Researcher: An arginine on the target meets a tryptophan and a pair of glutamates from an 87-residue minibinder. The target is the copper chaperone PCu(A)C from Euryhalocaulis, possibly one domain of it.

Target sequence: MKYFLITLLAVILAACSGGGESAAPDISVSDALIRTPPQGRDITAGYATMTNAGGADRLIGASAEAAYRIELHQNSMEEGVMRMRRVEAVEIPAGGEARLEQGGYHLMIFGLEAVEAGDTVSVTLDFETAEDETVEFTVGQP

Starting binder: GKKKYRFDFEAEVPDEEALEWLIYDIAYELRELDAEFEVEPEPLDNGKLRLNLILRAKMDEEDVERIKEFLKNKTGSDVEVEEVEED

This is the structural model for those sequences.
């Protein structure tokens, strides 16, 4: 009786999927808002939440036909000092979220055409890995 | 390379929202300089703020004068400017 040959010799198919960054990003954008500029201004900020159910990514740019230029900026507060700087990218963690928000990362929107509260503006978000995504931003107050 | 300047001025800033809009106007003025800047507000007894704008950017004397004039026009304040050493 020598049928002791155990098919339990696991073929360790080293489907060692690479690190957590090998999965494709899966980004959803919510709460997309352009802060209503005061009358006569064509500059304002944009906010949004980017929720990622997949591998890590980066927001690397934004654009809109309704605006001359959009930049990625970071505000921070440290011991009463407000700092603002342009950034090259906003990190979007794998399985996590990134927020563009007042007092943090945000879109700096230059040369925005005249808008009123309740209007929508189409903004294209450029990602390093994911396909670019066009999102309707509502004009309003945060 | 980049140089560091401090601009000192006063502004009527009735609330946090007004300060944020002033900061956006400064960002707009600085948009071509790839600048980093900090603003340190200090309350004054008269309801104004004293603002210390620390600016780090690649800029020449014409840029400095342009920014000084912008701040004066924006706030109505005399603006003191000083080149500051990098740390």
């Amino acid at each position: 009786m020598k049928y002791f040959l155990i098919t339990l010799l696991a073929v360790i198919l080293a489907a060692c999927s690479g690190g957590g960054e090998s999965a494709a990003p899966d980004i959803s954008v919510s709460d997309a808002l352009i802060r209503t500029p005061p009358q006569g201004r064509d500059i304002t900020a944009g906010y949004a939440t980017m929720t990622n159910a997949g591998g890590a990514d980066r927001l690397i740019g934004a654009s809109a036909e309704a605006a001359y230029r959009i930049e990625l900026h970071q505000n921070s507060m440290e011991e009463g000092v407000m700092r603002m700087r342009r950034v090259e990218a906003v990190e979007i963690p794998a399985g996590g979220e990134a927020r563009l928000e007042q007092g943090g990362y945000h879109l700096m929107i230059f040369g925005l055409e005249a808008v009123e509260a309740g209007d929508t503006v189409s903004v294209t978000l450029d990602f390093e890995t994911a396909e670019d995504e066009t999102v309707e931003f509502t004009v309003g107050q945060p | 390379g980049k140089k560091k300047y401090r601009f000192d001025f006063e502004a009527e800033v009735p609330d946090e929202e007004a300060l944020e809009w002033l900061i956006y106007d400064i960002a707009y003025e600085l948009r071509e300089l790839d600048a980093e800047f900090e603003v340190e507000p200090e309350p004054l007894d008269n309801g104004k703020l004293r603002l210390n704008l620390i600016l780090r950017a690649k800029m020449d004397e014409e840029d400095v004068e342009r920014i000084k004039e912008f701040l004066k026009n924006k706030t109505g304040s005399d603006v003191e400017v000083e080149e500051v050493e990098e740390d």

How do they fit together?

Modeller: All structures and outcomes here are computed predictions, untested by experiment. That arginine is the target's R35. The binder's first helix lies against it and across a nonpolar patch that includes target I43, M108 and F110. The binder's second strand makes backbone hydrogen bonds with target M82 and M84, while acidic binder side chains pair with target R41, R69, R83 and R86.

Researcher: What does E36Y do in the binder's second strand?

Modeller: It is predicted to destabilize the complex. Glutamate and tyrosine both rest against target R85, so the contacts alone don't explain it. A negative charge may suit this arginine-rich stretch even without a salt bridge.

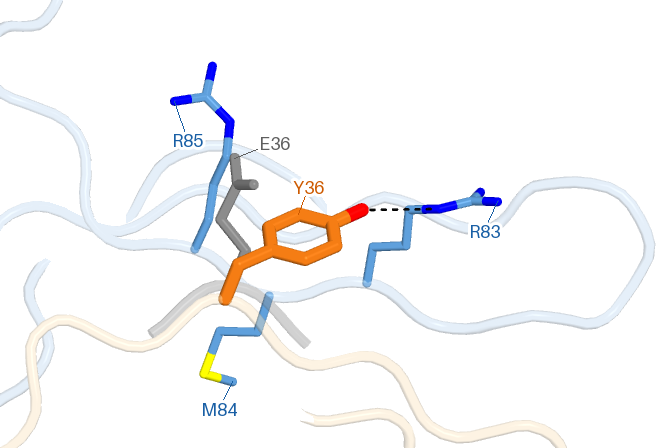
E36Y beside target R83, M84 and R85, with the old side chain gray, the new one orange and target residues blue. The close-ups each come from a single predicted structure, whose polar contacts are dashed; the text goes by what most predictions agree on, which may be fewer bonds.

Researcher: And W21M, in the first helix?

Modeller: This mutation is predicted to destabilize the complex severely. The tryptophan spreads across target R35, P37, P38, R41 and T44, whereas the methionine cannot be placed reliably. A broad, flat ring suits prolines and arginine side chains, and a thin, flexible chain probably cannot cover the same surface.

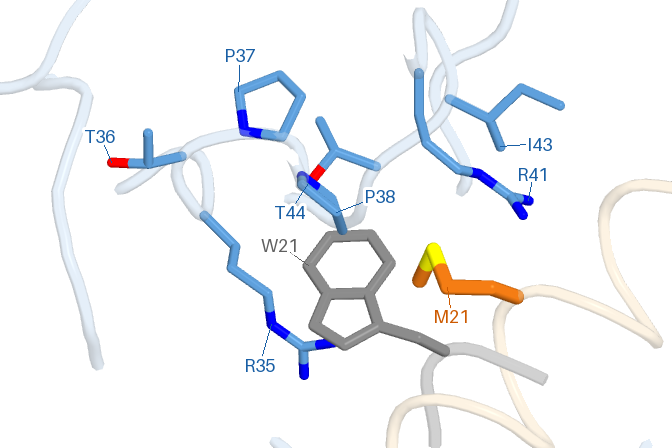
W21M among target R35, P37, P38, R41 and T44.

Researcher: What about its neighbour, with E20G?

Modeller: The prediction is a less stable complex. Binder E20 forms a salt bridge with target R35 and a hydrogen bond to target Q102, while glycine makes no lasting contact. Glycine's flexibility may also weaken the helix.

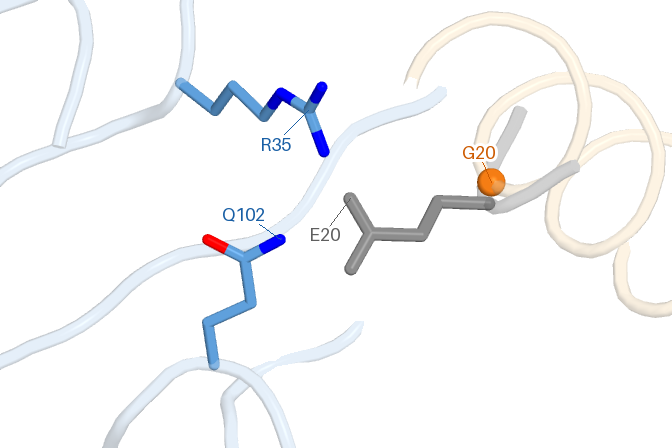
E20G with target R35 and Q102.

Researcher: How does E20K fare at the same position?

Modeller: It is predicted to destabilize the complex greatly. The glutamate's links to target R35 and Q102 give way to a lysine whose position is uncertain. A plausible reading is that reversing the charge turns attraction to R35 into repulsion, which costs more than simply removing the side chain.

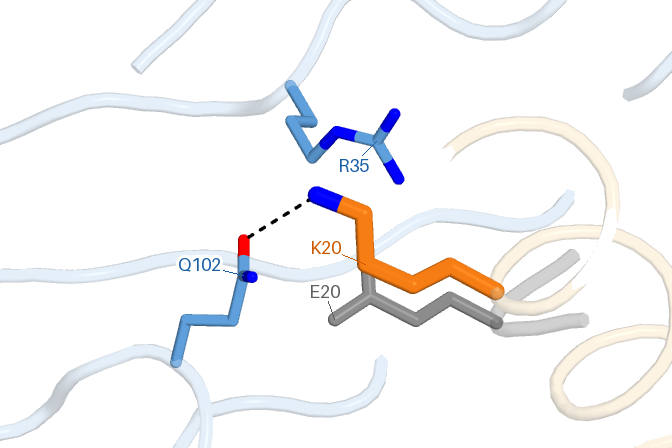
E20K with target R35 and Q102.

Researcher: What happens a turn earlier in the helix, with E17Q?

Modeller: Destabilization is predicted here too. Glutamine still touches target R35 but lacks the glutamate's salt bridge, suggesting that the charge matters. Elsewhere, binder P41 comes into contact with target M82 as binder I23 loses it.

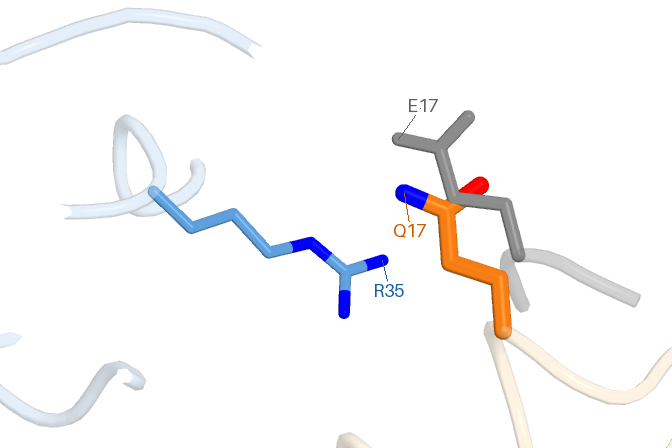
E17Q next to target R35.

Researcher: And D25N, farther along that helix?

Modeller: The mutant is predicted to form a less stable complex. Binder D25 has a salt bridge with target R41, and the asparagine has no dependable placement. Since the two side chains are nearly the same size, the missing charge is the likely cause.

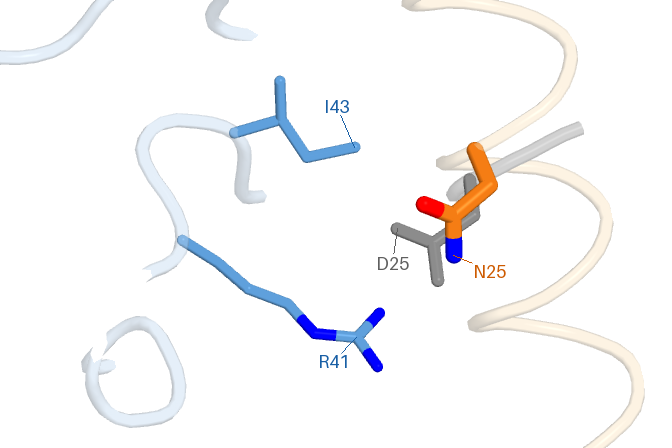
D25N near target R41 and I43.

Researcher: What does W21Q give?

Modeller: A predicted destabilization, so the starting binder remains the best design so far. The ring that covers target R35, P37, P38, R41 and T44 is gone, and where the glutamine settles is unclear. Both replacements point to a need for the aromatic surface, though the contacts don't say why methionine costs more.

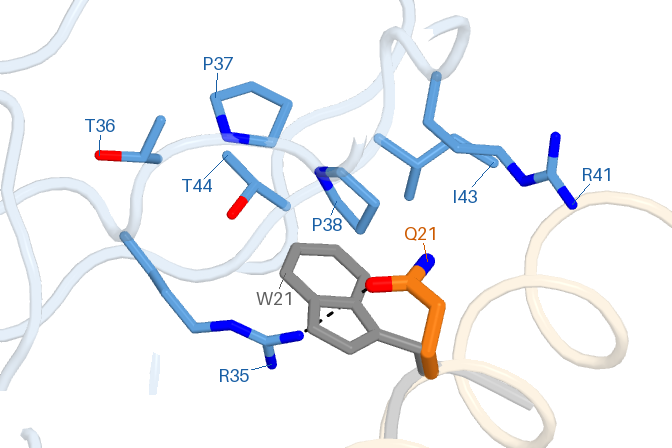
W21Q among target R35, P37, P38, R41 and T44.

Researcher: How about E20D?

Modeller: E20D is predicted to stabilize the complex and is carried forward. Aspartate keeps the salt bridge to target R35 and also nestles against that residue, while giving up the hydrogen bond to target Q102. Binder Y24 meanwhile trades contact with target M84 for T44. Together with the glycine and lysine mutants, this suggests that position 20 needs an acid and that the shorter one fits R35 better.

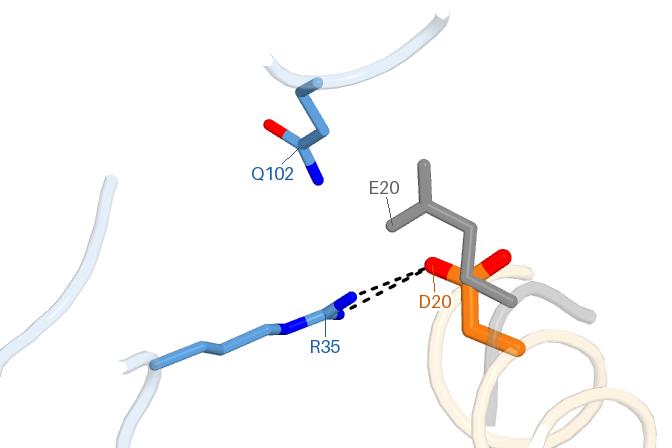
E20D with target R35 and Q102.

Researcher: On that background, what does E38L do in the second strand?

Modeller: It is predicted to destabilize the complex. Like the glutamate, leucine lies against target V81 and R83, but it cannot form the salt bridge to R83. Binder R31 also stops packing against target R69. Either loss could contribute in this setting.

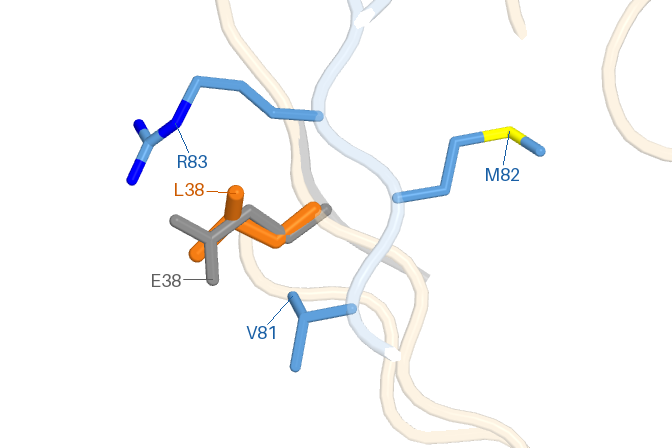
E38L alongside target V81, M82 and R83.

Researcher: And Y28D, toward the end of the first helix?

Modeller: The prediction is a more stable complex, making E20D+Y28D the best design so far. The tyrosine touches target I43, Y68 and F110. Aspartate keeps I43 and F110 but sits near target D42, a like charge, so its own contacts don't explain the gain. The benefit may be indirect: binder W21 now reaches target T36, and binder Y24 leaves target T44, regains M84 and hydrogen-bonds to Y47. Perhaps the helix seats better without the bulky ring.

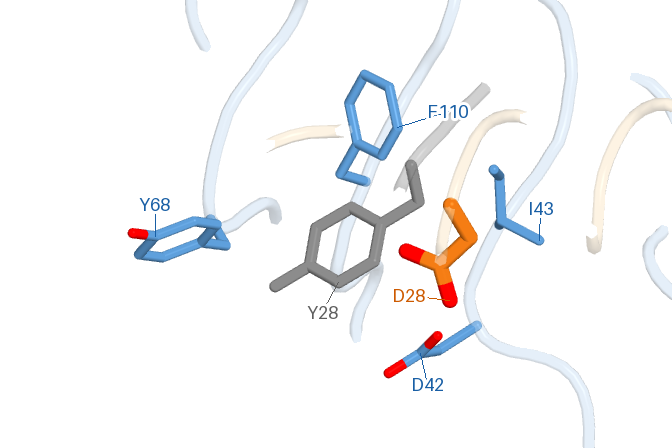
Y28D with target D42, I43, Y68 and F110.

Researcher: What is the effect of I23F, in the same helix?

Modeller: This mutation is predicted to destabilize the complex. Isoleucine touches target M82 and M84, whereas phenylalanine touches only M82, and binder Y24 loses M84 as well. The larger, rigid ring may fit poorly against these methionines.

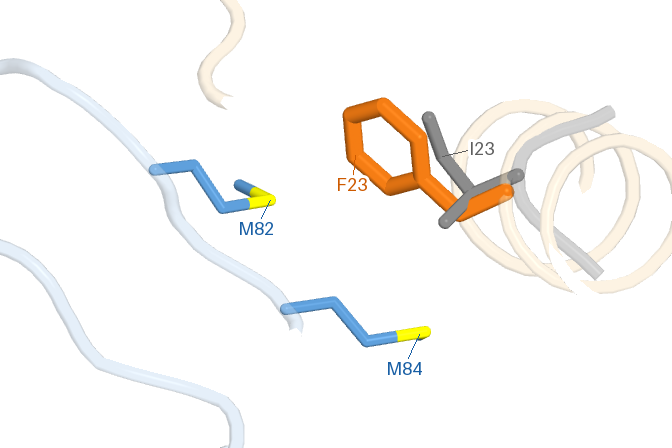
I23F beside target M82 and M84.

Researcher: What about F37I, in the second strand?

Modeller: It is predicted to stabilize the complex, and it joins E20D+Y28D in the best design so far. The backbone hydrogen bond with target M84 stays, although isoleucine lacks the ring's packing against that residue. Binder R31 gains contact with target Y68, binder Y24 loses target Y47 and M84, and binder E38 loses target V81. These changes offer no clear explanation. One possibility is that isoleucine, which branches close to the backbone and favors strands, steadies the pairing.

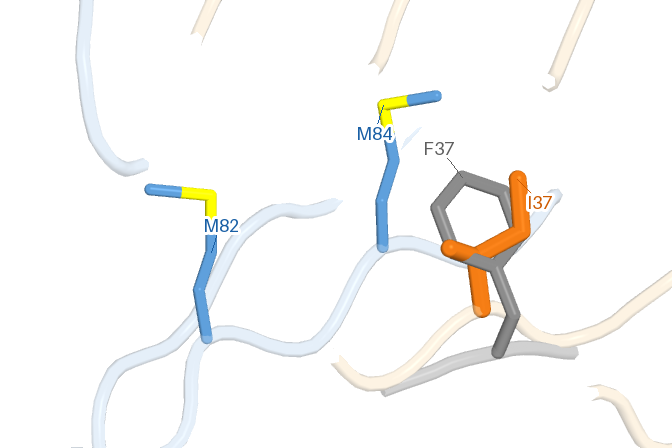
F37I beside target M82 and M84.

Researcher: Back in the first helix, how does Y24F compare?

Modeller: Predicted stability is about the same, so tyrosine stays. Both rings lie on target I43, A45 and M108, and phenylalanine adds T44. The ring seems to do the work, with the hydroxyl dispensable in this design.

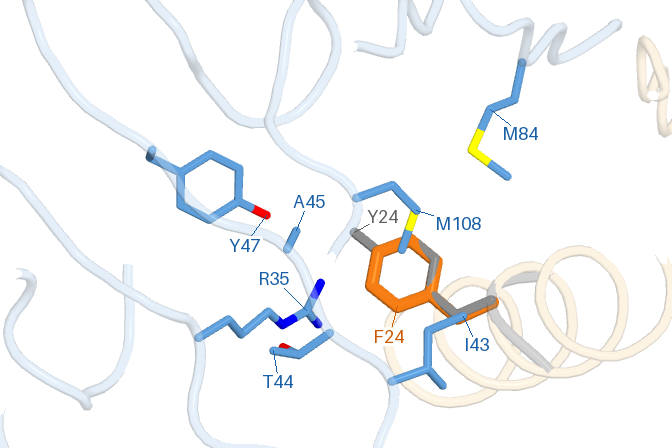
Y24F among target I43, T44, A45, Y47 and M108.

Researcher: And E38Q on the strand?

Modeller: It leaves predicted stability essentially unchanged and is not kept. Glutamine remains against target R83 and replaces the salt bridge with a hydrogen bond. The charge at this position appears unnecessary on the current background.

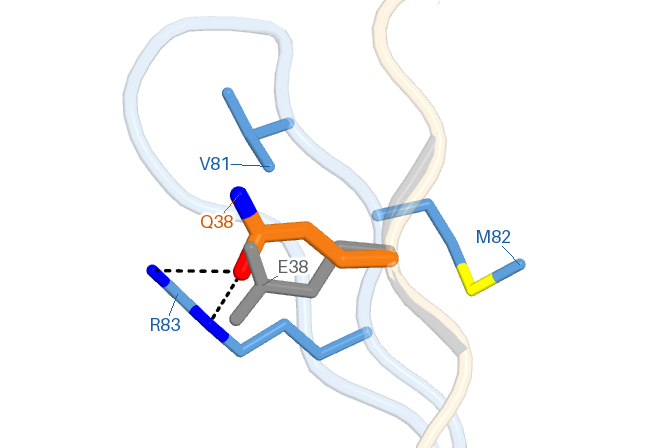
E38Q alongside target V81, M82 and R83.

Researcher: What does D87N do at the binder's C-terminus?

Modeller: The mutation is predicted to be neutral, and aspartate is retained. Neither side chain has a persistent contact with the target from this loop position, which fits the lack of effect.

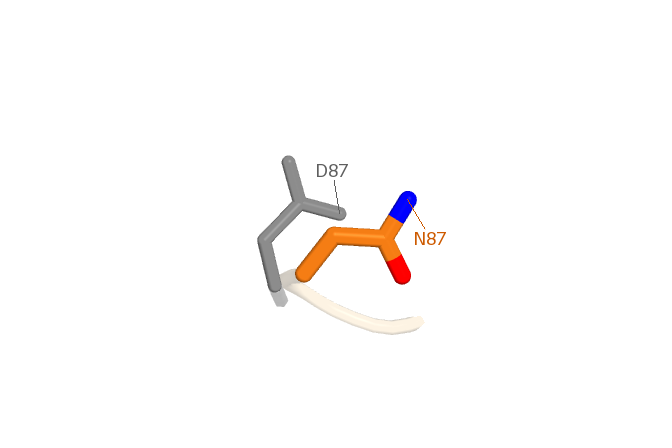
D87N, with no target residue close enough to be drawn.

Researcher: How does I23F behave now that F37I is present?

Modeller: Once again it is predicted to destabilize the complex. This time phenylalanine keeps both target M82 and M84, while binder Y24 gains a hydrogen bond to target Y47 and binder R31 loses target Y68. Losing M84 therefore cannot explain both results. More likely, the ring's shape disturbs how the helix sits.

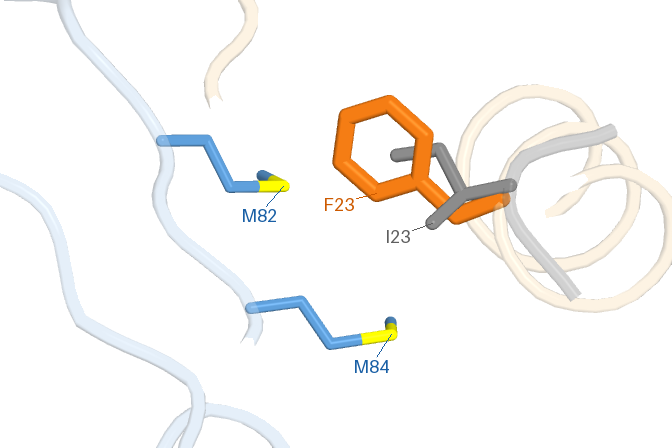
I23F with target M82 and M84.

Researcher: And E38L on this background?

Modeller: Now it is predicted neither to stabilize nor to destabilize the complex appreciably, and glutamate stays. Leucine gives up the salt bridge to target R83 but still touches it and adds target V81. Earlier, glutamate already touched V81, so leucine brought nothing new. Here that added packing may offset the lost charge.

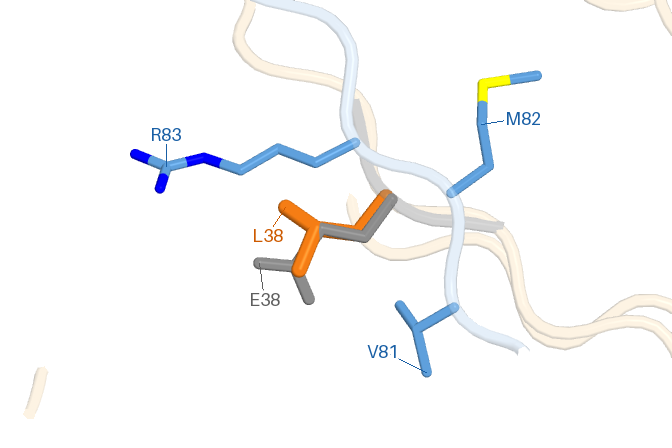
E38L with target V81, M82 and R83.

Researcher: What comes of E36D?

Modeller: No real change in predicted stability, so it is not adopted. Aspartate rests against target R85 just as glutamate does. Set beside the tyrosine mutant, this suggests that an acid of either length suits the position better than a bulky neutral ring.

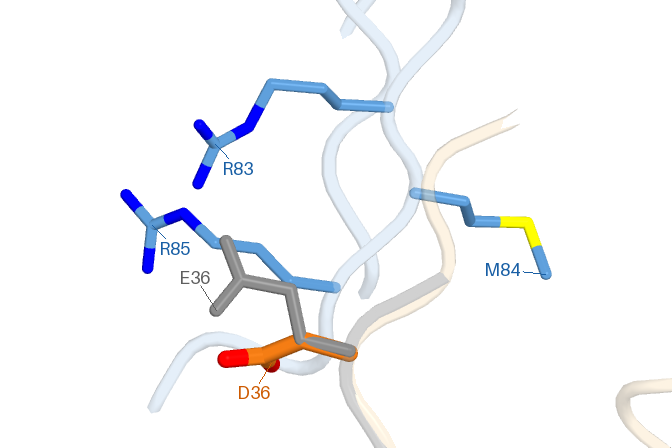
E36D beside target R83, M84 and R85.

Researcher: Which design is best overall?

Modeller: The one carrying E20D+Y28D+F37I. Together these mutations are predicted to stabilize the complex greatly relative to the start, and the interface is modelled with confidence.

Final binder: GKKKYRFDFEAEVPDEEALDWLIYDIADELRELDAEIEVEPEPLDNGKLRLNLILRAKMDEEDVERIKEFLKNKTGSDVEVEEVEED

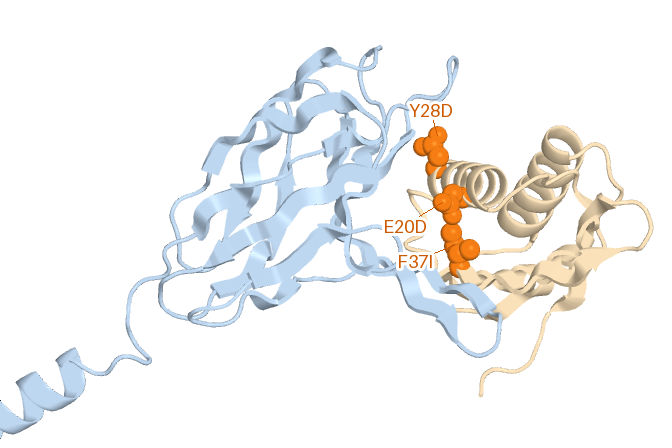
The whole final complex, with the target pale blue, the binder pale orange and side chains that differ from the start as orange spheres.

Researcher: So what does this target want from a binder?

Modeller: The predictions favor a helix that combines acids with well-fitted nonpolar side chains. On the binder, that means tryptophan at 21 over the target's proline loop, isoleucine at 23 against target M82 and M84, and tyrosine or phenylalanine at 24 on target I43, A45 and M108. Acids at binder positions 17 and 20 suit the surroundings of target R35, with aspartate preferred at 20, although E17 no longer shows a steady contact in the final design. Binder D25 pairs with target R41, and aspartate does better than tyrosine at 28.

They also favor a binder strand whose backbone at 37 and 39 pairs with target M84 and M82, with isoleucine preferred to phenylalanine at 37 and an acid at 36. Position 38 accepts glutamate, glutamine or leucine in the final background, though leucine is unfavorable in an earlier one. Binder E32 and D34 form salt bridges with target R69 and R86, but no mutant tests their importance.

The changes to avoid in the binder, by these predictions, are trading W21 for a slimmer side chain, putting phenylalanine at 23 or tyrosine at 36, neutralizing the acids at 17, 20 or 25, and especially placing a positive charge at 20, facing the target's R35.